# Mutating an antibody against a RelE/StbE toxin

The target was a bacterial RelE/StbE family addiction module toxin.

Target sequence: MLIIESKRFTDELNSICDFIAKDSINRAIAFQQELKSKLDNIAFMPYLNRKSIKFNDENIRDFIFKGYVIPYLIDDDKIVILGIYKRNLWNK

Starting antibody Fv, numbered sequentially along each chain: VH: EVQLVQSGAEVKKPGSSVKVSCKASGGTFSNFVISWVRQAPGQGLEWMGGILPSSGLTNYAQKFQGRVTITADESTSTAYMELSSLRSEDTAVYYCARKPVWEYEGTELVISWGQGTLVTVSS VL: NFMLTQPHSVSESPGKTVTISCTRSSGSISRRSVYWYQQRPGSAPTTVIYRNDERLSGVPDRFSGSIDSSSNSASLTISGLKTEDEADYYCQSKDDNGQYKVFGGGTKLTVL

Predicted complex (target, then binder):
């Protein structure tokens, strides 16, 4: 699977990591490393995660990680990571 | 370059099991998928399944579901394929292959293959 | 489930061009990447084409891959045939969920 990290995902992840880093730089690094490791499961089994509630499309899935929602698109043999948001904050 | 070195040829009786090993020499399994492919004499390639060693997730072809078990040990960079309830039609050369889990645009995809392990099932 | 159908054998003279087809029985050929492998007698397979049309380093540029959505097929084209190109060739793709790998039946290329 070819991976594409969207600019939105990168910006949102950086903001989350910056927020965590204000409390602990080590926790921010661990968060990012663990997240990247878990994204490997998506490449191996793209449809393992549930259909996205927000997008209502069989090819858009939600990966849940530590209270964050990471929607991604399966488009041909490509994975596009669309964003990362905390469920409660997004619903505001 | 990474070499995948597989265990030696085996002769098995029907109804028994075989476990073939595949070790990455000069490399790791980090960020790779290990696949197992077999080839019966005079036949084509047949995918059996694969494993993501970092998570232990496995995926098996339906034909082999219930008979195949694929495992990996990241600390030794070794993957294993075990096939149970052997039949004469399981006589084949068994290959392992290593592929990056993520493919990136503009980067070359390097797939490494093991040398193959002949498994003969005879009464 | 789907199948990838290849001709059982093809033959052509040195210096000529051969095309090996790979037709998908169900689902779109364009949905999942097609890979091409070369296997010489007594050897493990090696990759020649990945992601439909990309050559692995060290593979001569006379090898090319293509996709034809109208016939739901992929093709491996080998121009300027050499005797060293004599081998079995396999296409491979994935199911619609990207989980199962499926190989074509293989094509024996003979260079006369």
């Amino acid at each position: 699977m070819l991976i594409i990290e969207s600019k939105r995902f990168t910006d949102e992840l950086n903001s989350i990591c910056d927020f965590i880093a204000k409390d602990s730089i080590n926790r921010a690094i661990a968060f990012q490393q663990e997240l990247k490791s878990k994204l490997d499961n998506i490449a191996f089994m793209p449809y393992l995660n549930r259909k996205s509630i927000k997008f209502n499309d069989e090819n858009i899935r939600d990966f849940i990680f530590k209270g964050y929602v990471i929607p991604y698109l399966i488009d041909d043999d490509k994975i596009v990571i669309l964003g990362i948001y905390k469920r409660n904050l997004w619903n505001k | 370059e990474v070499q995948l070195v597989q265990s030696g040829a085996e002769v098995k009786k029907p109804g028994s099991s075989v476990k073939v090993s595949c070790k990455a020499s000069g490399g790791t399994f980090s960020n790779f998928v290990i696949s197992w492919v077999r080839q019966a004499p005079g036949q084509g390639l047949e995918w059996m399944g694969g494993i993501l060693p970092s998570s232990g997730l496995t995926n098996y072809a339906q034909k082999f579901q219930g008979r195949v078990t694929i495992t990996a040990d990241e600390s030794t960079s070794t993957a294993y394929m075990e096939l149970s309830s052997l039949r004469s039609e399981d006589t084949a050369v068994y290959y392992c292959a290593r592929k990056p889990v993520w493919e990136y645009e503009g980067t070359e995809l390097v797939i490494s293959w093991g040398q193959g392990t002949l498994v003969t099932v005879s009464s | 489930n789907f199948m990838l159908t290849q001709p059982h054998s093809v033959s052509e003279s040195p210096g000529k061009t051969v095309t090996i087809s790979c037709t998908r029985s169900s689902g779109s050929i364009s949905r999942r990447s097609v890979y091409w492998y070369q296997q010489r007698p007594g050897s493990a397979p090696t990759t020649v084409i990945y992601r439909n049309d990309e050559r692995l380093s060290g593979v001569p540029d006379r090898f090319s891959g293509s996709i034809d959505s109208s016939s739901n097929s992929a093709s491996l084209t080998i121009s300027g045939l050499k005797t060293e190109d004599e081998a079995d060739y396999y296409c491979q793709s994935k199911d619609d969920n990207g989980q199962y790998k499926v190989f074509g039946g293989g094509t024996k290329l003979t260079v006369l």

All structures and binding effects described here were computed, and would need experiments to confirm them.

## The light-chain loops

The first mutant combined light-chain Arg31→His, Tyr35→Lys and Gln99→Glu, and yielded a binder predicted to be tighter than the start. Arg31 had hydrogen-bonded to target Tyr47 and Asn59. The shorter histidine lay against target Asp76 instead, keeping the backbone hydrogen bond to Asp77. Glu99 settled onto target Met45, which the glutamine had only grazed, while position 35 made no lasting contact before or after. Closer packing may have helped, though no single mutation could be credited. All three were carried forward, making this mutant the parent.

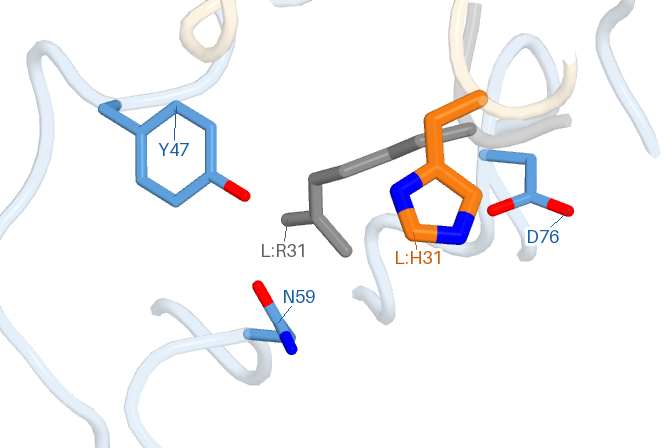
Light-chain Arg31→His, with the old side chain in gray, the new one in orange, and target Tyr47, Asn59 and Asp76 in blue. Only one of the repeated predictions is pictured each time, with dashes for its possible hydrogen bonds; the text counts only contacts that most of the models share.

## The heavy chain at the target's first strand and helix

Heavy-chain Leu52→Gln, Asn59→Val and Glu103→Ile likely made the binder looser than the parent, by the prediction. Leu52 had rested on Asp40, Asn41 and Phe44 of the target helix, which the polar glutamine hardly reached, and Val59 lost hold of Phe44. The antibody shifted, with Ile103 pairing its backbone with target Ile3 and Glu5, where Glu103 had paired with Met1 and Ile3. New contacts along the strand apparently did not repay those lost on the helix.

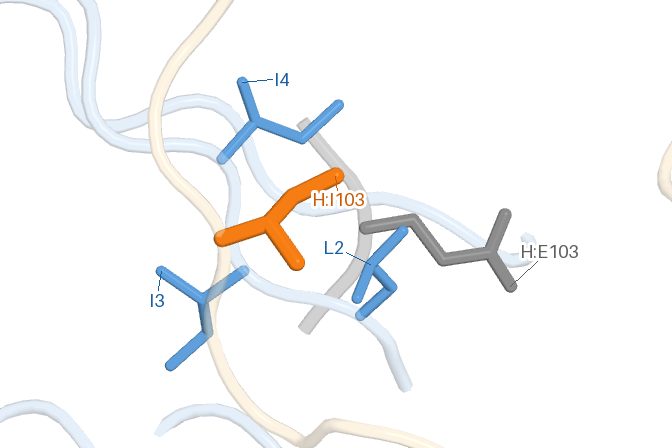
Heavy-chain Glu103→Ile beside target Leu2, Ile3 and Ile4, with the old binder laid onto the new pose.

The combination of heavy-chain Trp102→Arg and Glu103→Ile with light-chain His31→Arg seemed to hurt predicted binding. Trp102 had covered a largely hydrophobic target patch that included Ile3, Leu39 and Ala43. In a shifted pose, Arg102 formed a salt bridge with target Asp40, but gave up most of that packing and sat near the like charge of Lys36. Ile103 and light-chain Arg31 both lacked their predecessors' backbone hydrogen bonds. A salt bridge was probably poor compensation for these losses.

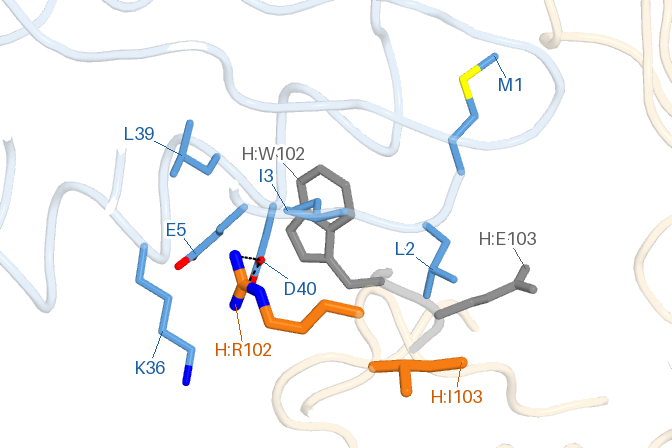
Heavy-chain Trp102→Arg and Glu103→Ile among target Met1, Leu2, Ile3, Glu5, Lys36, Leu39 and Asp40.

After heavy-chain Asn31→Trp, Leu52→His and Glu103→Ile, the computed affinity was far lower. The mutant could not be placed reliably on the target, so only the parent's contacts offered clues. Asn31 had merely brushed target Asp40, whereas Leu52 and Glu103 had held the helix and strand. Disturbing both grips while adding a bulky ring at the edge may have been too much.

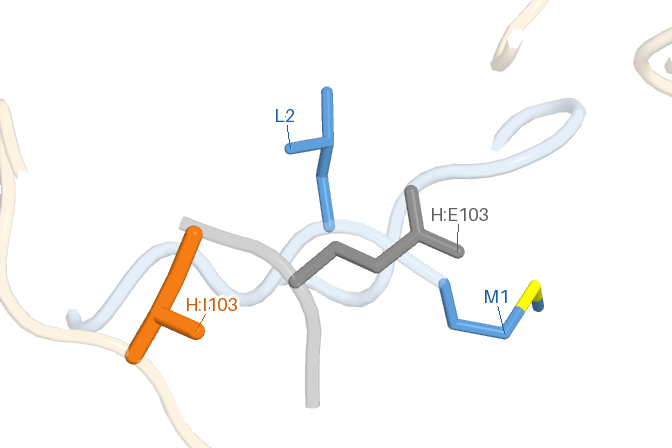
Heavy-chain Glu103→Ile near target Met1 and Leu2, with the mutant laid onto the parent's pose.

Were the parent to take on heavy-chain Ile51→Val, Leu57→Lys and Trp102→Leu, the expected result would be a large loss of binding. Again, no dependable complex emerged. Ile51 had been marginal, but Leu57 had lain against target Asn41 and Phe44, where a charged lysine might fit poorly. Leucine at 102 was still hydrophobic, yet probably too small to span the tryptophan's patch, and its side chain could not hydrogen-bond to target Asp40.

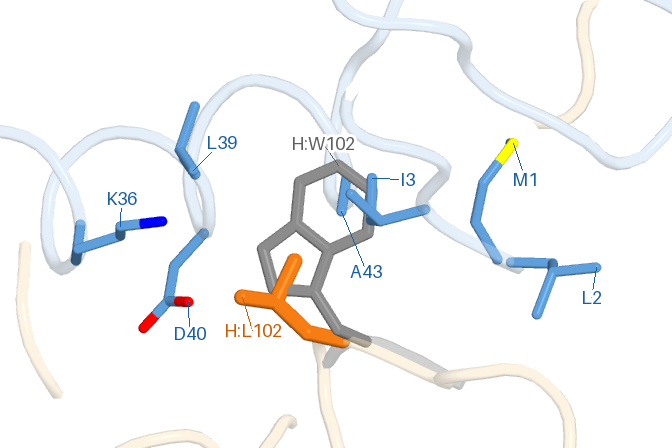
Heavy-chain Trp102→Leu with target Met1, Leu2, Ile3, Lys36, Leu39, Asp40 and Ala43.

The mutant with heavy-chain Ile51→Leu and Leu57→His plus light-chain Ser30→Ile was classed as strongly affinity-reducing in the prediction. Its position on the target was uncertain. In the parent, Ile51 and Ser30 had only skimmed target Phe44 and Asp76, respectively. That left the polar ring at 57, beside target Phe44, as a plausible but unproven cause.

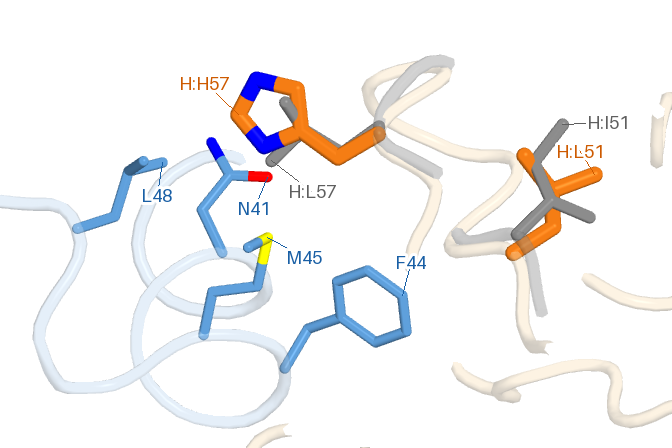
Heavy-chain Leu57→His and Ile51→Leu near target Asn41, Phe44, Met45 and Leu48.

Heavy-chain Ser54→Asn and Glu103→Met, applied with light-chain Gly98→Ile, yielded a much looser predicted binder, with no trustworthy structure to inspect. Ser54 had sat at the fringe of target Asp40, and Gly98 just beside Phe44 and Pro46, where a branched side chain might crowd the interface or bend the loop. Replacing Glu103 may also have unsettled the hydrogen bonds to target Met1 and Ile3.

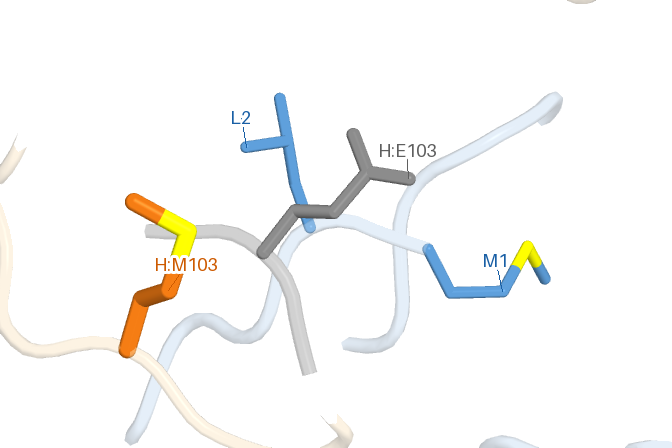
Heavy-chain Glu103→Met beside target Met1 and Leu2, with the mutant laid onto the parent's pose.

## Around target Phe44 and Met45

Heavy-chain Leu52→Ile with light-chain Glu99→Val likely loosened the modelled binding relative to the parent. Ile52 kept target Asp40 and Phe44 but let go of Asn41. The short Val99 no longer reached target Met45, and heavy-chain Val101 came away from target Ala43. The interface appeared to shed packing without gaining anything substantial.

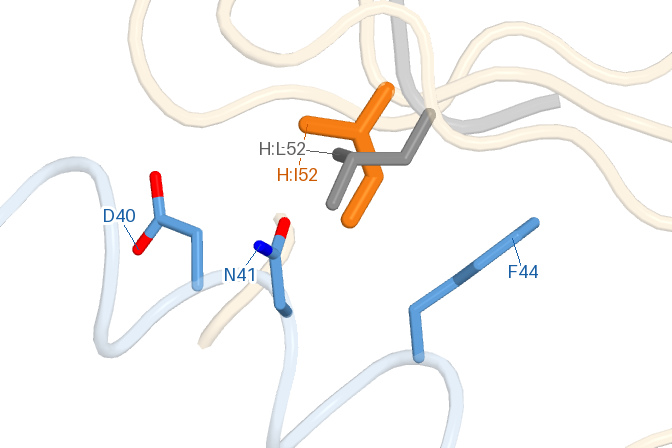
Heavy-chain Leu52→Ile with target Asp40, Asn41 and Phe44.

Changing the same positions by heavy-chain Leu52→Arg and light-chain Glu99→Asp seemed to hurt predicted binding badly, and left the binding geometry unresolved. Arginine might in principle have paired with target Asp40, but it also put a long, charged group where leucine had covered Phe44. Aspartate kept the charge at 99 while shortening its reach toward target Met45. Either could have contributed.

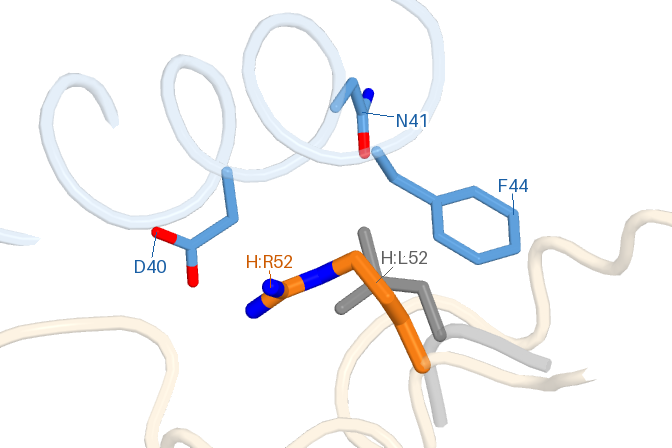
Heavy-chain Leu52→Arg near target Asp40, Asn41 and Phe44, with the mutant laid onto the parent's pose.

After heavy-chain Leu52→Ile and Leu57→Ala, the predicted affinity was higher. Both new side chains stayed on target Phe44 and released Asn41. Some neighboring contacts went too, including the hydrogen bond from heavy-chain Ser55 to target Asn41. In exchange, heavy-chain Ser54 hydrogen-bonded to target Asp40, and heavy-chain Val101 paired its backbone with target Ile3.

Less bulk against the helix may have let the loops settle differently. Ile52 had already appeared in a mutant predicted to be weaker, so the accompanying mutation evidently mattered. Both mutations passed into the new parent.

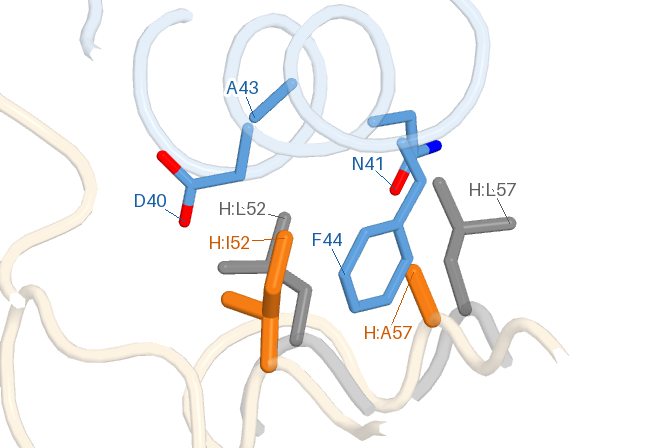
Heavy-chain Leu52→Ile and Leu57→Ala with target Asp40, Asn41, Ala43 and Phe44, the old binder laid onto the new pose.

## The light chain at target Tyr47

Were this parent to adopt heavy-chain Leu109→Pro with light-chain Arg32→Ser and Asn97→Ser, the computed result would be a steep loss of binding. Arg32 had hydrogen-bonded to target Tyr47 and leaned on Met1, whereas Ser32 rested on Asp77. Ser97 kept only a trace of the asparagine's packing on Tyr47, so both serines seemed too short to hold that ring. Pro109 lost a faint contact with target Leu2 and may have strained its loop, where Val101 lost the backbone bond to target Ile3.

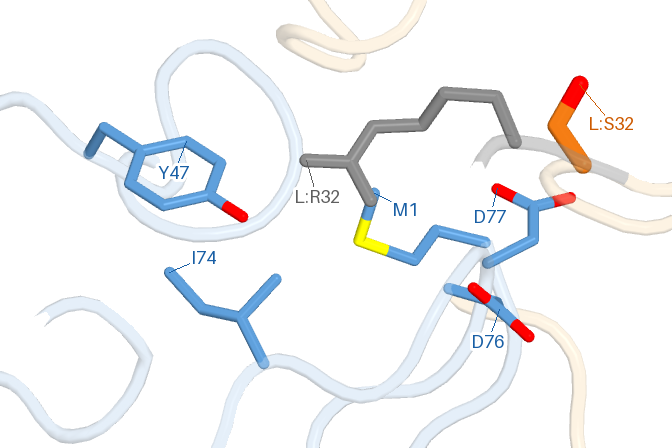
Light-chain Arg32→Ser among target Met1, Tyr47, Ile74, Asp76 and Asp77.

## CDR-H2 along the target helix

The heavy-chain Ser54→Asn and Lys99→Met mutant was predicted to be affinity-reducing. Asn54 did not keep the serine's hydrogen bond to target Asp40, and Met99 lost the lysine's glancing contact with target Met1. Heavy-chain Val101 also parted from target Ile3. Contacts gained by heavy-chain Ser55 and Trp102 apparently fell short of making up the difference.

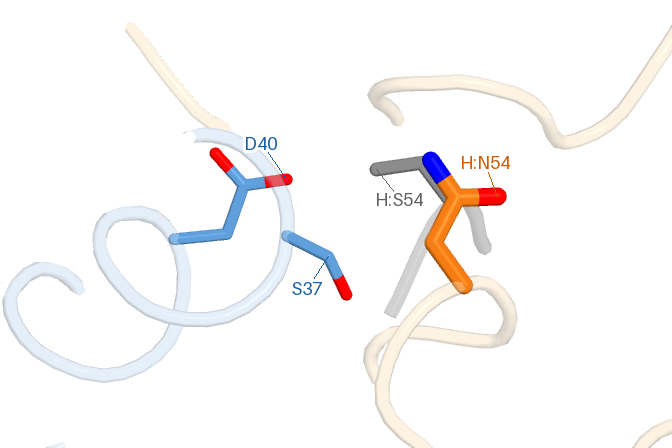
Heavy-chain Ser54→Asn beside target Ser37 and Asp40.

Heavy-chain Gly50→Val and Asn59→Phe, together with light-chain Tyr50→His, yielded a binder expected to be far looser, with no clear docking arrangement. Gly50 and Asn59 had both bordered target Phe44, so enlarging them may have crowded its ring. Light-chain Tyr50, although a framework residue, had touched target Leu2 and hydrogen-bonded to Asp77, contacts that a shorter histidine might miss.

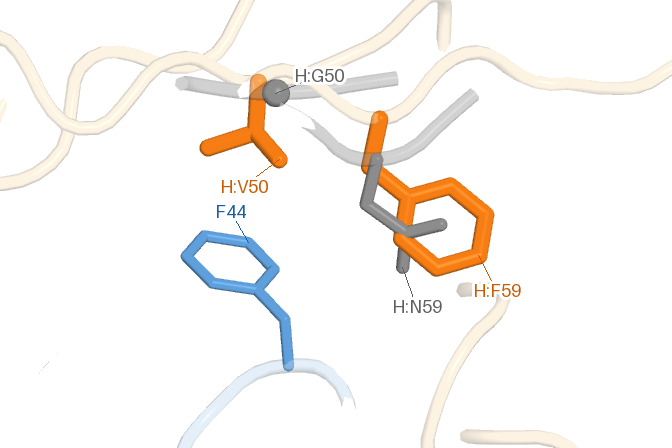
Heavy-chain Asn59→Phe and Gly50→Val around target Phe44.

Heavy-chain Ser54→Arg with light-chain Ser30→Gly likely made the binder tighter than the parent, as modelled. Arg54 replaced the hydrogen bond to target Asp40 with a salt bridge. Unlike the arginines at heavy-chain 52 and 102, it offered that acid a positive charge without removing a hydrophobic anchor. Gly30 only brushed target Asp76, but its flexibility may have helped light-chain Arg32 form a new hydrogen bond to the backbone of target Asp75. The two effects were not separated, and both mutations joined the parent.

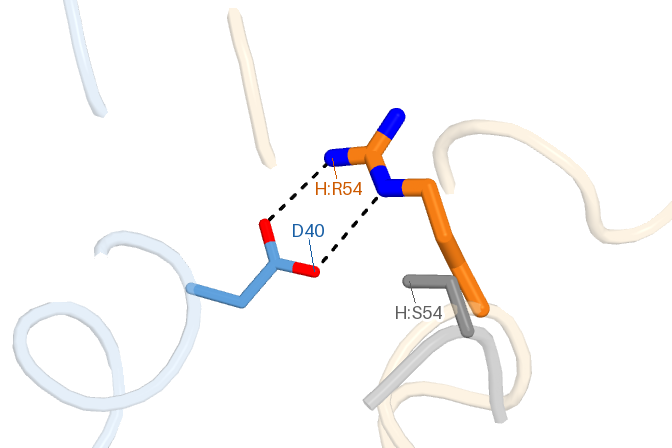
Heavy-chain Ser54→Arg with target Asp40.

The change of heavy-chain Ala57→Thr, alongside light-chain Asp96→Gln and Asn97→Phe, seemed to hurt computed binding. Thr57 kept target Phe44 and added a hydrogen bond to Asn41. Phe97 still lay against target Tyr47, and position 96 stayed peripheral. Light-chain Arg32 traded its bond to target Asp75 for packing on Met1. These contacts did not clearly explain the decline, and the parent was kept.

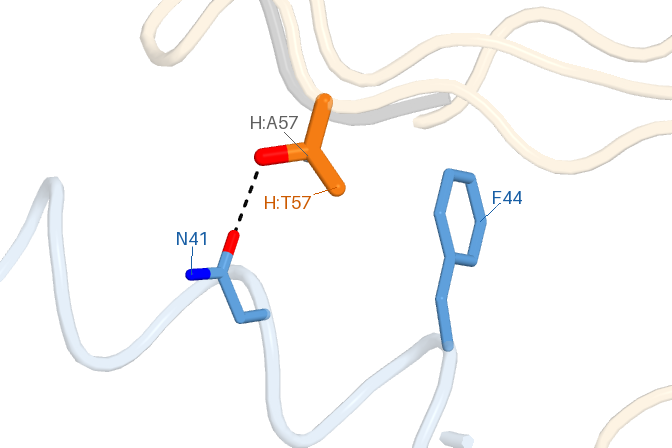
Heavy-chain Ala57→Thr beside target Asn41 and Phe44.

## The interface as a whole

The best design carried heavy-chain Leu52→Ile, Ser54→Arg and Leu57→Ala, with light-chain Ser30→Gly, Arg31→His, Tyr35→Lys and Gln99→Glu. It was predicted to bind far better than the start, through a confidently modelled interface.

Its sequence: VH: EVQLVQSGAEVKKPGSSVKVSCKASGGTFSNFVISWVRQAPGQGLEWMGGIIPRSGATNYAQKFQGRVTITADESTSTAYMELSSLRSEDTAVYYCARKPVWEYEGTELVISWGQGTLVTVSS VL: NFMLTQPHSVSESPGKTVTISCTRSSGSIGHRSVKWYQQRPGSAPTTVIYRNDERLSGVPDRFSGSIDSSSNSASLTISGLKTEDEADYYCQSKDDNGEYKVFGGGTKLTVL

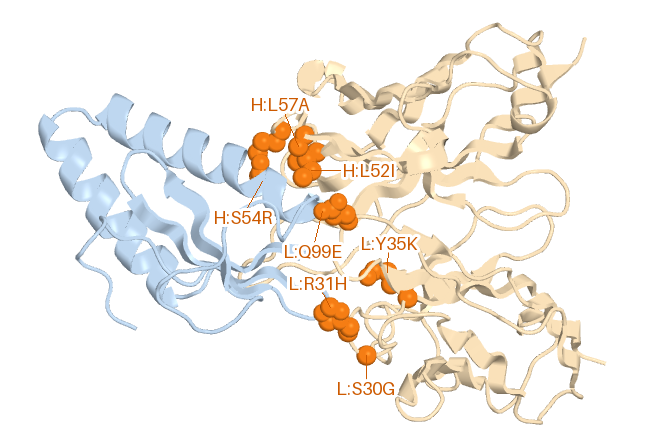
The whole final complex, with the target in pale blue, the binder in pale orange, and side chains that differ from the start as orange spheres.

Because mutations always came in groups, the preferences at single positions remained inferences. On the target helix, the predictions favored compact nonpolar side chains around Phe44, supplied by heavy-chain Val33, Ile52 and Ala57 with Asn59 alongside, and a positive charge at heavy-chain 54 facing target Asp40. Between helix and strand they favored the large aromatic heavy-chain Trp102, flanked by Val101 and Glu103, whose backbones paired with target Ile3.

On the light chain, the favored design met target Asp77 with the positive charges of Lys35, Arg51 and Lys94. It held target Tyr47 with the long hydrogen-bond donor Arg32 and with Asn97, and reached target Met45 with Glu99.

The predictions disfavored mutants that put polar or charged side chains at heavy-chain 52, added bulk around target Phe44, replaced heavy-chain Trp102 or Glu103, or shortened light-chain 32, 97 or 99. They favored a new salt bridge where the hydrophobic packing and backbone pairing survived alongside it.